Mutating a minibinder against an MFS transporter

The target is a protein annotated as an MFS transporter from unclassified Blastocatellia, possibly one domain of it.

Target sequence: MKSEFKFHDVLRVRFADTDLQGIVFNGNYLTYYDNAWTEYFRAMGLTYGFLLESGVDTVLARTSIEFKSVARFDDLLEVYARISSMGRTSLIFDFEIYPKDEDRLISKAISVYVCVDPKTLGKIEVPEWLRGQISEFEEREFRN

Starting binder sequence: GVEILDLDVDTFGPFTFVDVRFRTVSFDVTVTVDIDGDPDGDTVTVTVTVTDNFDGPDDPADPDNPYEFSQSFILYNEPFDD

Backbone model:
């Protein structure tokens, strides 16, 4: 449900995203989610460059993607993103995509990202400062 | 209704690259990708669940007009939260 999210990004579907009939290729939803990941942290004031300089990156470890209806060339899409839980080393993102001004679900995903050292790609614990910023942004406490 | 057309899995260091193509009679599909803890990181489980929704969303099932899906994933293949 859109109402559960504090944040969404907006994009317009381009021809490069679609097949000959103007329907978005399913693989391009992953690109939309990756961009929403980036903009989610930017909305907290955390650019990707700052995250790397602070010694943290994330990598995808697991994902489940639902495709419910199509998006077409020139649609304006709202990509909702939130962190729904945090583990010792992981951040679980929920994503939902809707056409602007509609409640029709296009796609949703639950994705597990693992915090890693940007230089070694070895897993690290979610930094406490990052946990604090996520909790403040989401206006909730995370128990794990 | 699901037919797997192609599945490629390859591993470079801590990452496993997965490419899957499949055909379904319905657009209402869930794809879950998980690595089963193989020491090589080159074994992966891809689960595709199809909802045959004849009265449902915008693109109901049509066996004469199947959908083709192509998905690529890059997955971290090391244990975490252990």

Binding was never measured; every structure and outcome here is a computed prediction.

1. Problem: The starting binder is the first incumbent, meaning the best design so far, on which each variant is built. How does it fare with Phe73Trp, Pro79Lys and Phe80Leu? Solution: Predicted affinity decreases sharply. In the incumbent, Phe73 rests on target Thr63, the Pro79 backbone hydrogen-bonds to target Lys123, and Phe80 nestles among target Ala61, Arg62, Ser90, Val112 and Val114. The variant has no reliable placement on the target. Leucine may fill the Phe80 site poorly, but its effect is not isolated.

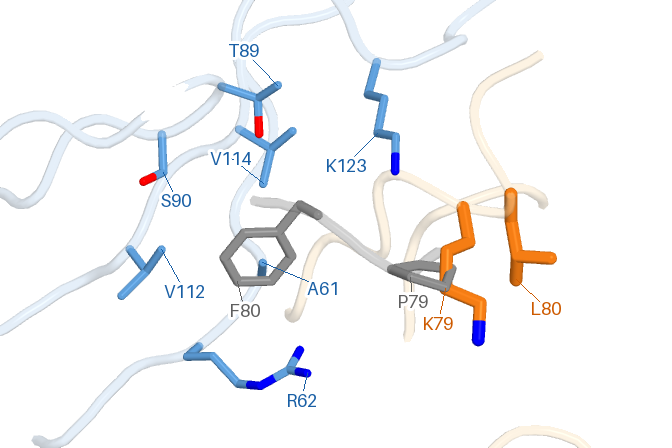
Phe80Leu and Pro79Lys overlaid on the incumbent's pose, with old side chains gray, new ones orange, and target residues such as Val112, Val114 and Lys123 blue. The close-ups each come from a single predicted structure, whose polar contacts are dashed; the description keeps to bonds found in a majority of the models.

2. Problem: What do Asp81Gln and Asp82Glu do at the binder's tail? Solution: They are expected to reduce affinity greatly. Asp81 hydrogen-bonds with target Arg88, Thr89 and Ser90, while Asp82 forms salt bridges with target Arg88 and Lys123. The mutations lengthen both side chains and remove a charge, which may spoil this close fit, and no dependable complex emerges.

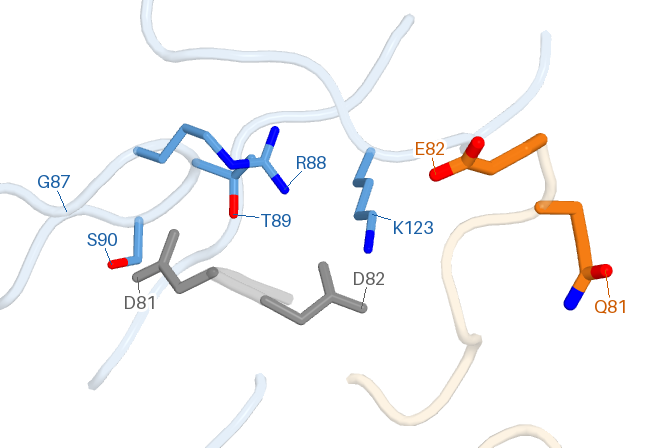
Asp81Gln and Asp82Glu overlaid near target Arg88, Thr89, Ser90 and Lys123.

3. Problem: How does a variant with Asp59Lys, Tyr76Gln and Phe80Glu compare? Solution: It underperforms badly in silico, and its position is uncertain. Binder Asp59 only grazes target Val70, but Tyr76, in strand 5, covers target Val59, Ala61, Val114 and Val116, adjoining the Phe80 site. Polar or charged replacements for the rings probably suit this greasy surface poorly.

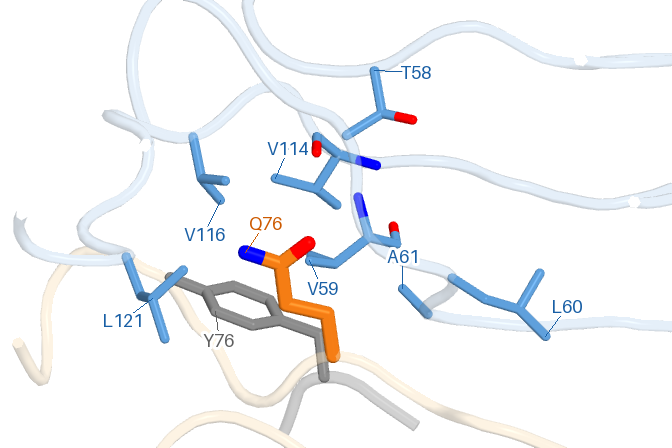
Tyr76Gln overlaid near target Val59, Ala61, Val114 and Val116.

4. Problem: What follows from Gln71Thr and Ile74Asp in binder strand 5? Solution: The pair is predicted to weaken binding severely. Gln71 lies against target Asn26 and Phe67, and Ile74 brushes target Leu60. With no trustworthy model of the new contacts, one can only infer that threonine reaches less far, or that aspartate disfavors the strand.

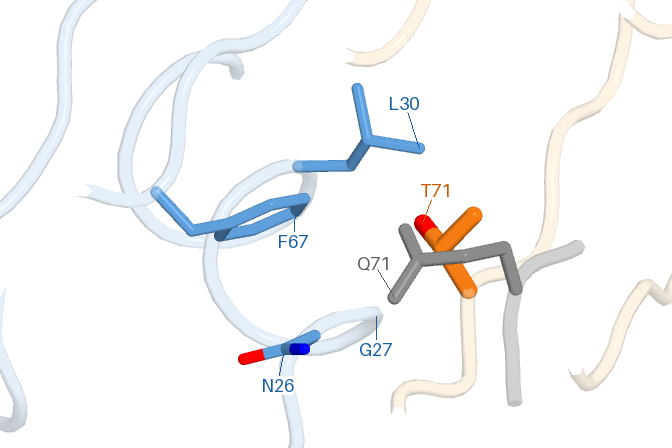
Gln71Thr beside target Asn26, Gly27, Leu30 and Phe67.

5. Problem: What happens when the binder takes Val31Phe, Asp34Met and Pro57Glu? Solution: Predicted affinity decreases steeply, and the docking becomes unreliable. In the incumbent's strand 3, Val31 pairs backbone to backbone with target Ile65, and Asp34 forms a salt bridge with target Arg62. Loop residue Pro57 makes no lasting contact. A bulky ring at 31 might crowd the paired strands, though the mutations cannot be judged separately.

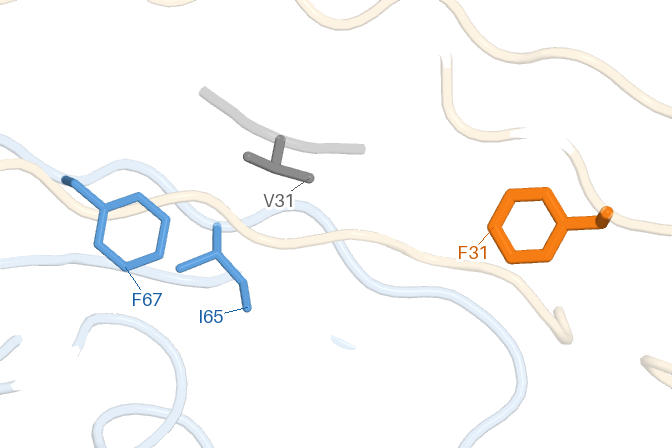
Val31Phe overlaid near target Ile65 and Phe67.

6. Problem: Where do Phe73Ser, Pro79Asp and Phe80Leu leave the binder? Solution: It underperforms the incumbent by a wide margin in silico, without a settled binding mode. The rings that met target Thr63 and the Val112/Val114 patch are gone, as is the proline next to target Lys123. Reduced nonpolar contact and a floppier tail are both plausible causes.

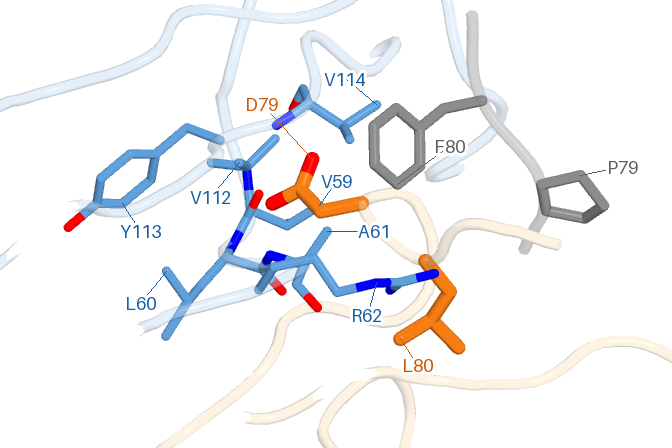
Phe80Leu and Pro79Asp overlaid near target Ala61, Arg62, Val112 and Val114.

7. Problem: What is the effect of binder mutations Asp28Asn and Val29Ala? Solution: They are expected to reduce affinity substantially. Loop residue Asp28 forms a salt bridge with target Lys68, and the Val29 backbone pairs with target Phe67. The variant's own contacts are unresolved. Asparagine removes the charge, while alanine favors strands less than valine does and may loosen strand 3.

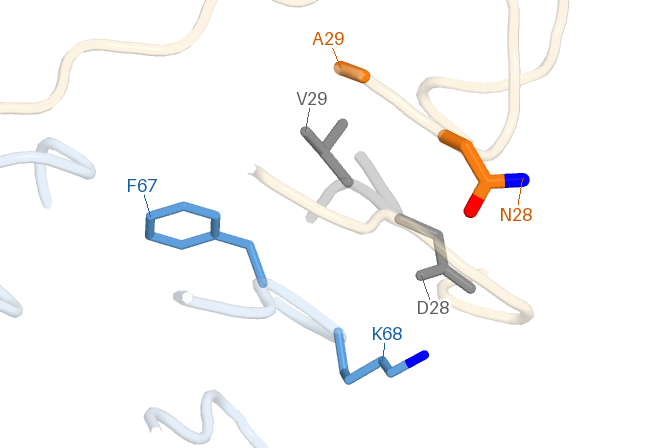
Val29Ala and Asp28Asn overlaid near target Phe67 and Lys68.

8. Problem: How does the binder respond to Thr32Glu, Gln71His, Leu75His and Asp81Ser? Solution: Its predicted affinity decreases greatly, and it cannot be placed with confidence. In the incumbent, Thr32 hydrogen-bonds to target Ser64, Gln71 meets target Asn26 and Phe67, Leu75 leans on target Leu60, and Asp81 grips the target's Thr89 loop. So many sites change that none can be singled out.

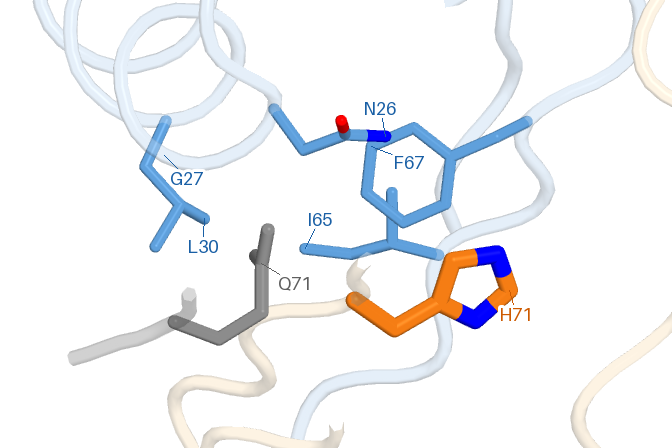
Gln71His overlaid near target Asn26, Leu30, Ile65 and Phe67.

9. Problem: What do Asp28Tyr and Gln71Phe do to the binder? Solution: They are predicted to strengthen binding, and this variant becomes the incumbent. Tyr28 stays against target Lys68 without the salt bridge. Phe71 keeps glutamine's contacts with target Asn26 and Phe67 and adds the target's helical Gly27 and Leu30. A ring probably suits this largely nonpolar site, although either mutation could contribute.

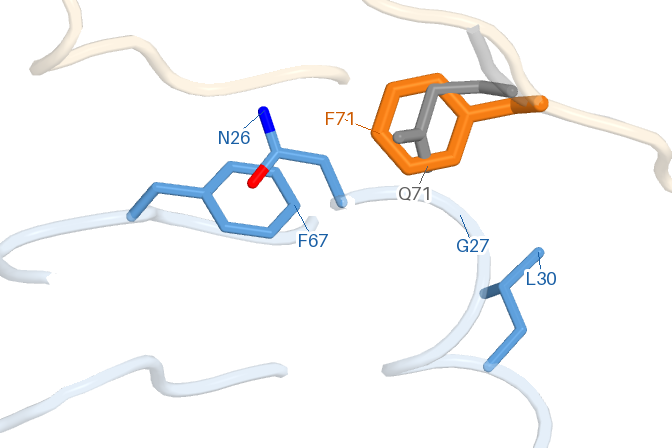
Gln71Phe beside target Asn26, Gly27, Leu30 and Phe67.

10. Problem: How does this incumbent fare with Thr30Gln, Val33Tyr, Asp34Asn and Phe80Leu? Solution: The variant underperforms severely in silico and yields no credible complex. Beforehand, Thr30 skims target Ser64 to Glu66, Val33 pairs with the backbone of target Thr63, and Asp34 forms a salt bridge with target Arg62. Tyrosine may crowd the pairing, and leucine may again underfill the Phe80 site.

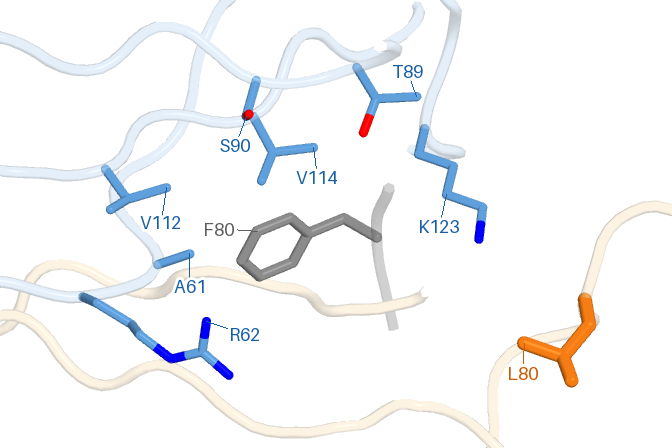
Phe80Leu overlaid near target Ala61, Arg62, Ser90, Val112 and Val114.

11. Problem: What comes of binder mutations Pro57Asp, Ala61Asp and Leu75Phe? Solution: Predicted affinity decreases, so the incumbent stands. Binder loop positions 57 and 61 have no consistent target contact before or after. Phe75 extends leucine's contact with target Leu60 to Ala61, Arg62 and Thr63. Meanwhile, binder Tyr76, Phe80 and Asp81 lose their packing against target Ala61, Arg62 and Gly87, respectively. These mixed changes do not reveal which mutation is responsible.

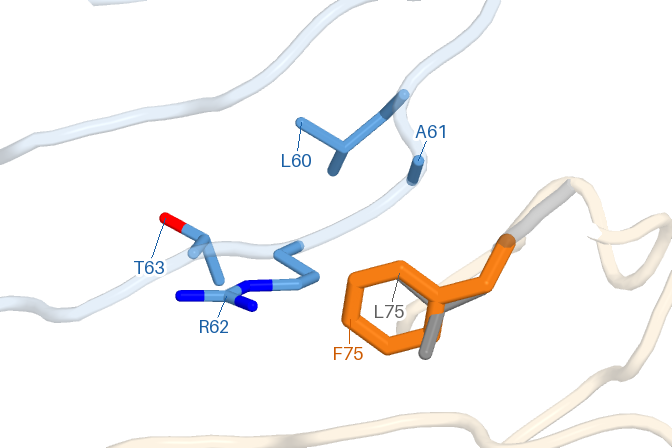
Leu75Phe beside target Leu60, Ala61, Arg62 and Thr63.

12. Problem: How does a binder carrying Val31Asp, Phe80Val and Asp81Ser compare? Solution: These mutations are predicted to weaken binding greatly, leaving its placement in doubt. Aspartate puts a charge where Val31 pairs with target Ile65. The smaller valine and serine probably cannot reproduce the packing of Phe80 near target Val112 or the hydrogen bonds of Asp81 around target Thr89.

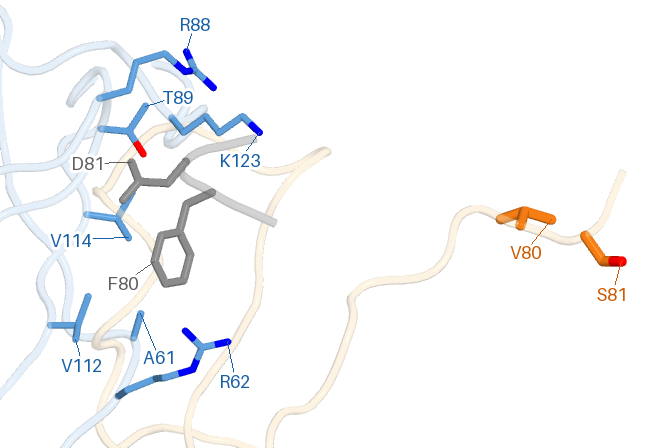
Phe80Val and Asp81Ser overlaid near target Arg88, Thr89, Val112 and Val114.

13. Problem: What if the binder receives Tyr76Trp, Pro79Trp, Asp81Ser and Asp82Trp? Solution: A large decrease in predicted affinity follows, with no clear bound arrangement. The incumbent's Tyr76 sits against target Val59, Ala61, Val114 and Lys123, and its tail makes polar contacts with target Arg88 to Ser90 and Lys123. The tryptophans may be too bulky, and the tail loses both acidic side chains facing this basic region.

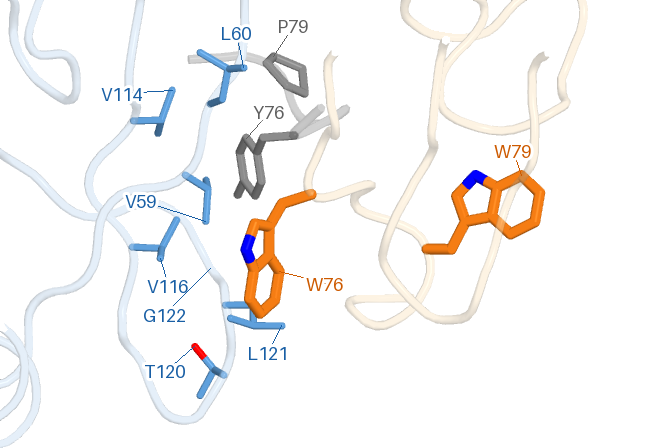
Tyr76Trp and Pro79Trp overlaid near target Val59, Val114, Val116 and Leu121.

14. Problem: Where do Phe15Leu, Pro57Asp and Ile74Val leave the binder? Solution: It outperforms the incumbent in silico and replaces it. In strand 2, Leu15 touches target Val59 and Leu121 as phenylalanine did, suggesting that a ring is unnecessary there. Val74 grazes target Val59 as well as Leu60, and position 57 still makes no lasting contact. Binder Asp82 gains a hydrogen bond to target Ser90, while Tyr76 loses packing with target Ala61 and Asp81 loses contacts with target Gly87 and Arg88. The contacts do not readily explain the gain.

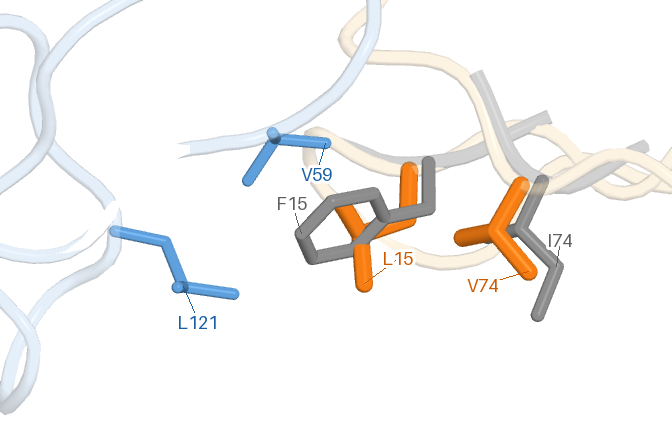
Phe15Leu and Ile74Val beside target Val59 and Leu121.

15. Problem: What is the effect of binder mutations Phe27Ile, Tyr28Gly, Val31Ile and Ile35Val? Solution: They are expected to enhance affinity, and all are carried forward. Phe27 lay on target Lys68 and Ser69; Ile27 also reaches target Phe67 and Val70. Gly28 gives up target Lys68 and only brushes Phe67, perhaps letting the binder loop settle. Ile31 keeps the backbone pairing with target Ile65, and Val35 keeps a faint touch on target Ala61. Elsewhere, binder Glu68 gains a backbone hydrogen bond to target Asn26, and Leu75 and Tyr76 pick up target Ala61, while hydrogen bonds from Tyr76 to target Leu121 and Asp82 to target Ser90 disappear.

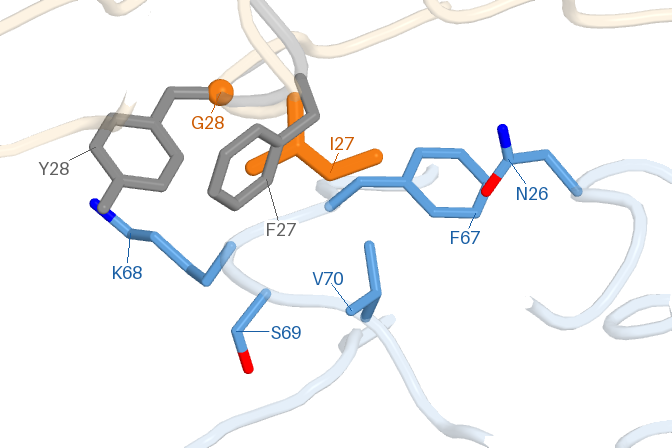
Phe27Ile and Tyr28Gly beside target Phe67, Lys68, Ser69 and Val70.

16. Problem: How does the binder respond to Ile31Gln, Asn53Tyr, Val74Asn and Asp81Ser? Solution: Predicted affinity decreases sharply, and no reliable complex results. Asn53 and Val74 only skim target Glu66 and Val59/Leu60, respectively, whereas Ile31 pairs with target Ile65 and Asp81 hydrogen-bonds to target Arg88 through Ser90. Polar residues may destabilize the binder's strands, and serine may not sustain aspartate's network.

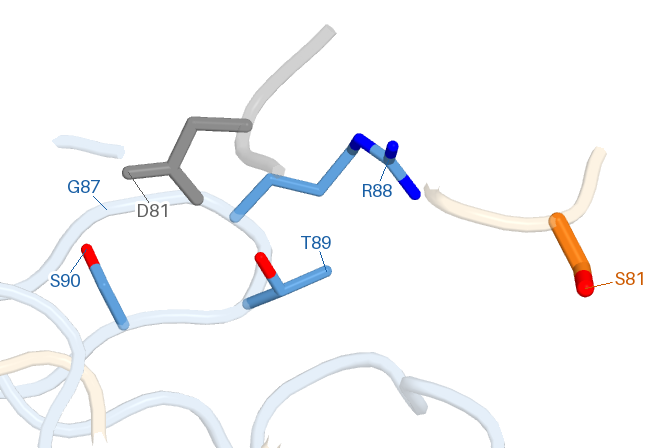
Asp81Ser overlaid near target Gly87, Arg88, Thr89 and Ser90.

17. Problem: What follows from binder mutations Asp34Met, Ser70Asp and Leu75Phe? Solution: They are predicted to strengthen binding and are kept. Met34 still lies along target Arg62, whose salt bridge passes to binder Asp36. Asp70, like serine, hardly reaches target Gly27. Phe75 adds target Arg62 and Thr63 to leucine's contacts with Leu60 and Ala61, although Tyr76 loses target Ala61. Binder Asp55 gains a salt bridge with target Lys68, and Tyr67 now meets target Val70. Asp34Met and Leu75Phe also appeared in variants 5 and 11, respectively, so the accompanying residues seem to matter.

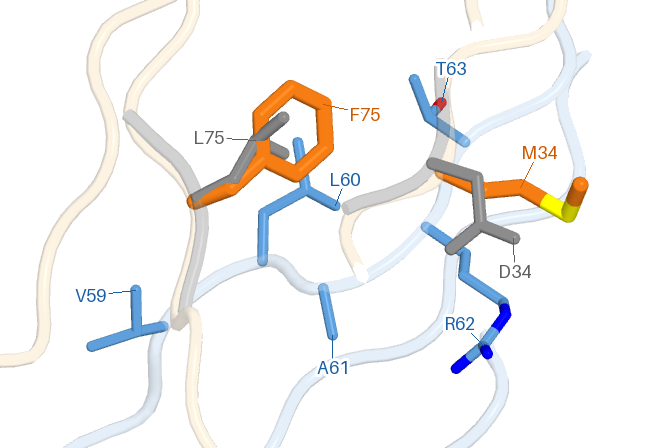
Leu75Phe and Asp34Met beside target Leu60, Ala61, Arg62 and Thr63.

Variant 17 is the best design overall and far outperforms the start in silico. It accumulates the mutations of variants 9, 14, 15 and 17, with glycine superseding tyrosine at position 28.

Final binder sequence: GVEILDLDVDTFGPLTFVDVRFRTVSIGVTITVMVDGDPDGDTVTVTVTVTDNFDGDDDPADPDNPYEFDFSFVFYNEPFDD

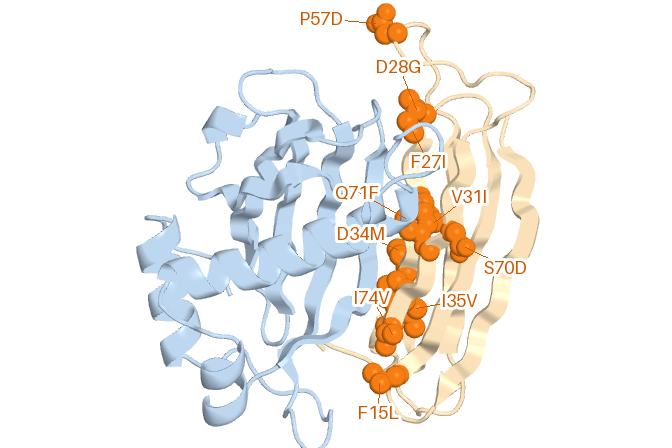
The whole final complex, with the target pale blue, the binder pale orange, and side chains that differ from the start as orange spheres.

The predictions favor a binder whose strand 3 pairs with the target's backbone, joining binder positions 29, 31, 33 and 35 to target Phe67, Ile65, Thr63 and Ala61. Valine or isoleucine suits these positions. Aromatic side chains carry much of the remaining interface: Phe71 and Phe73 by target Leu30, Phe75 along target Leu60 to Thr63, and Tyr76 and Phe80 on the patch around target Val114. Aliphatic residues serve at binder positions 15 and 27, and aspartates at 81 and 82 complement target Arg88 to Ser90 and Lys123. The original salt bridges from binder positions 28 and 34 appear replaceable.

Because mutations always came in groups, the cautions are inferences. The predictions favor keeping aromatic or polar side chains out of binder position 31, avoiding alanine at 29 and tyrosine at 33, leaving 74 nonpolar, and preserving the rings at 73, 76 and 80 together with Pro79 and the acidic tail.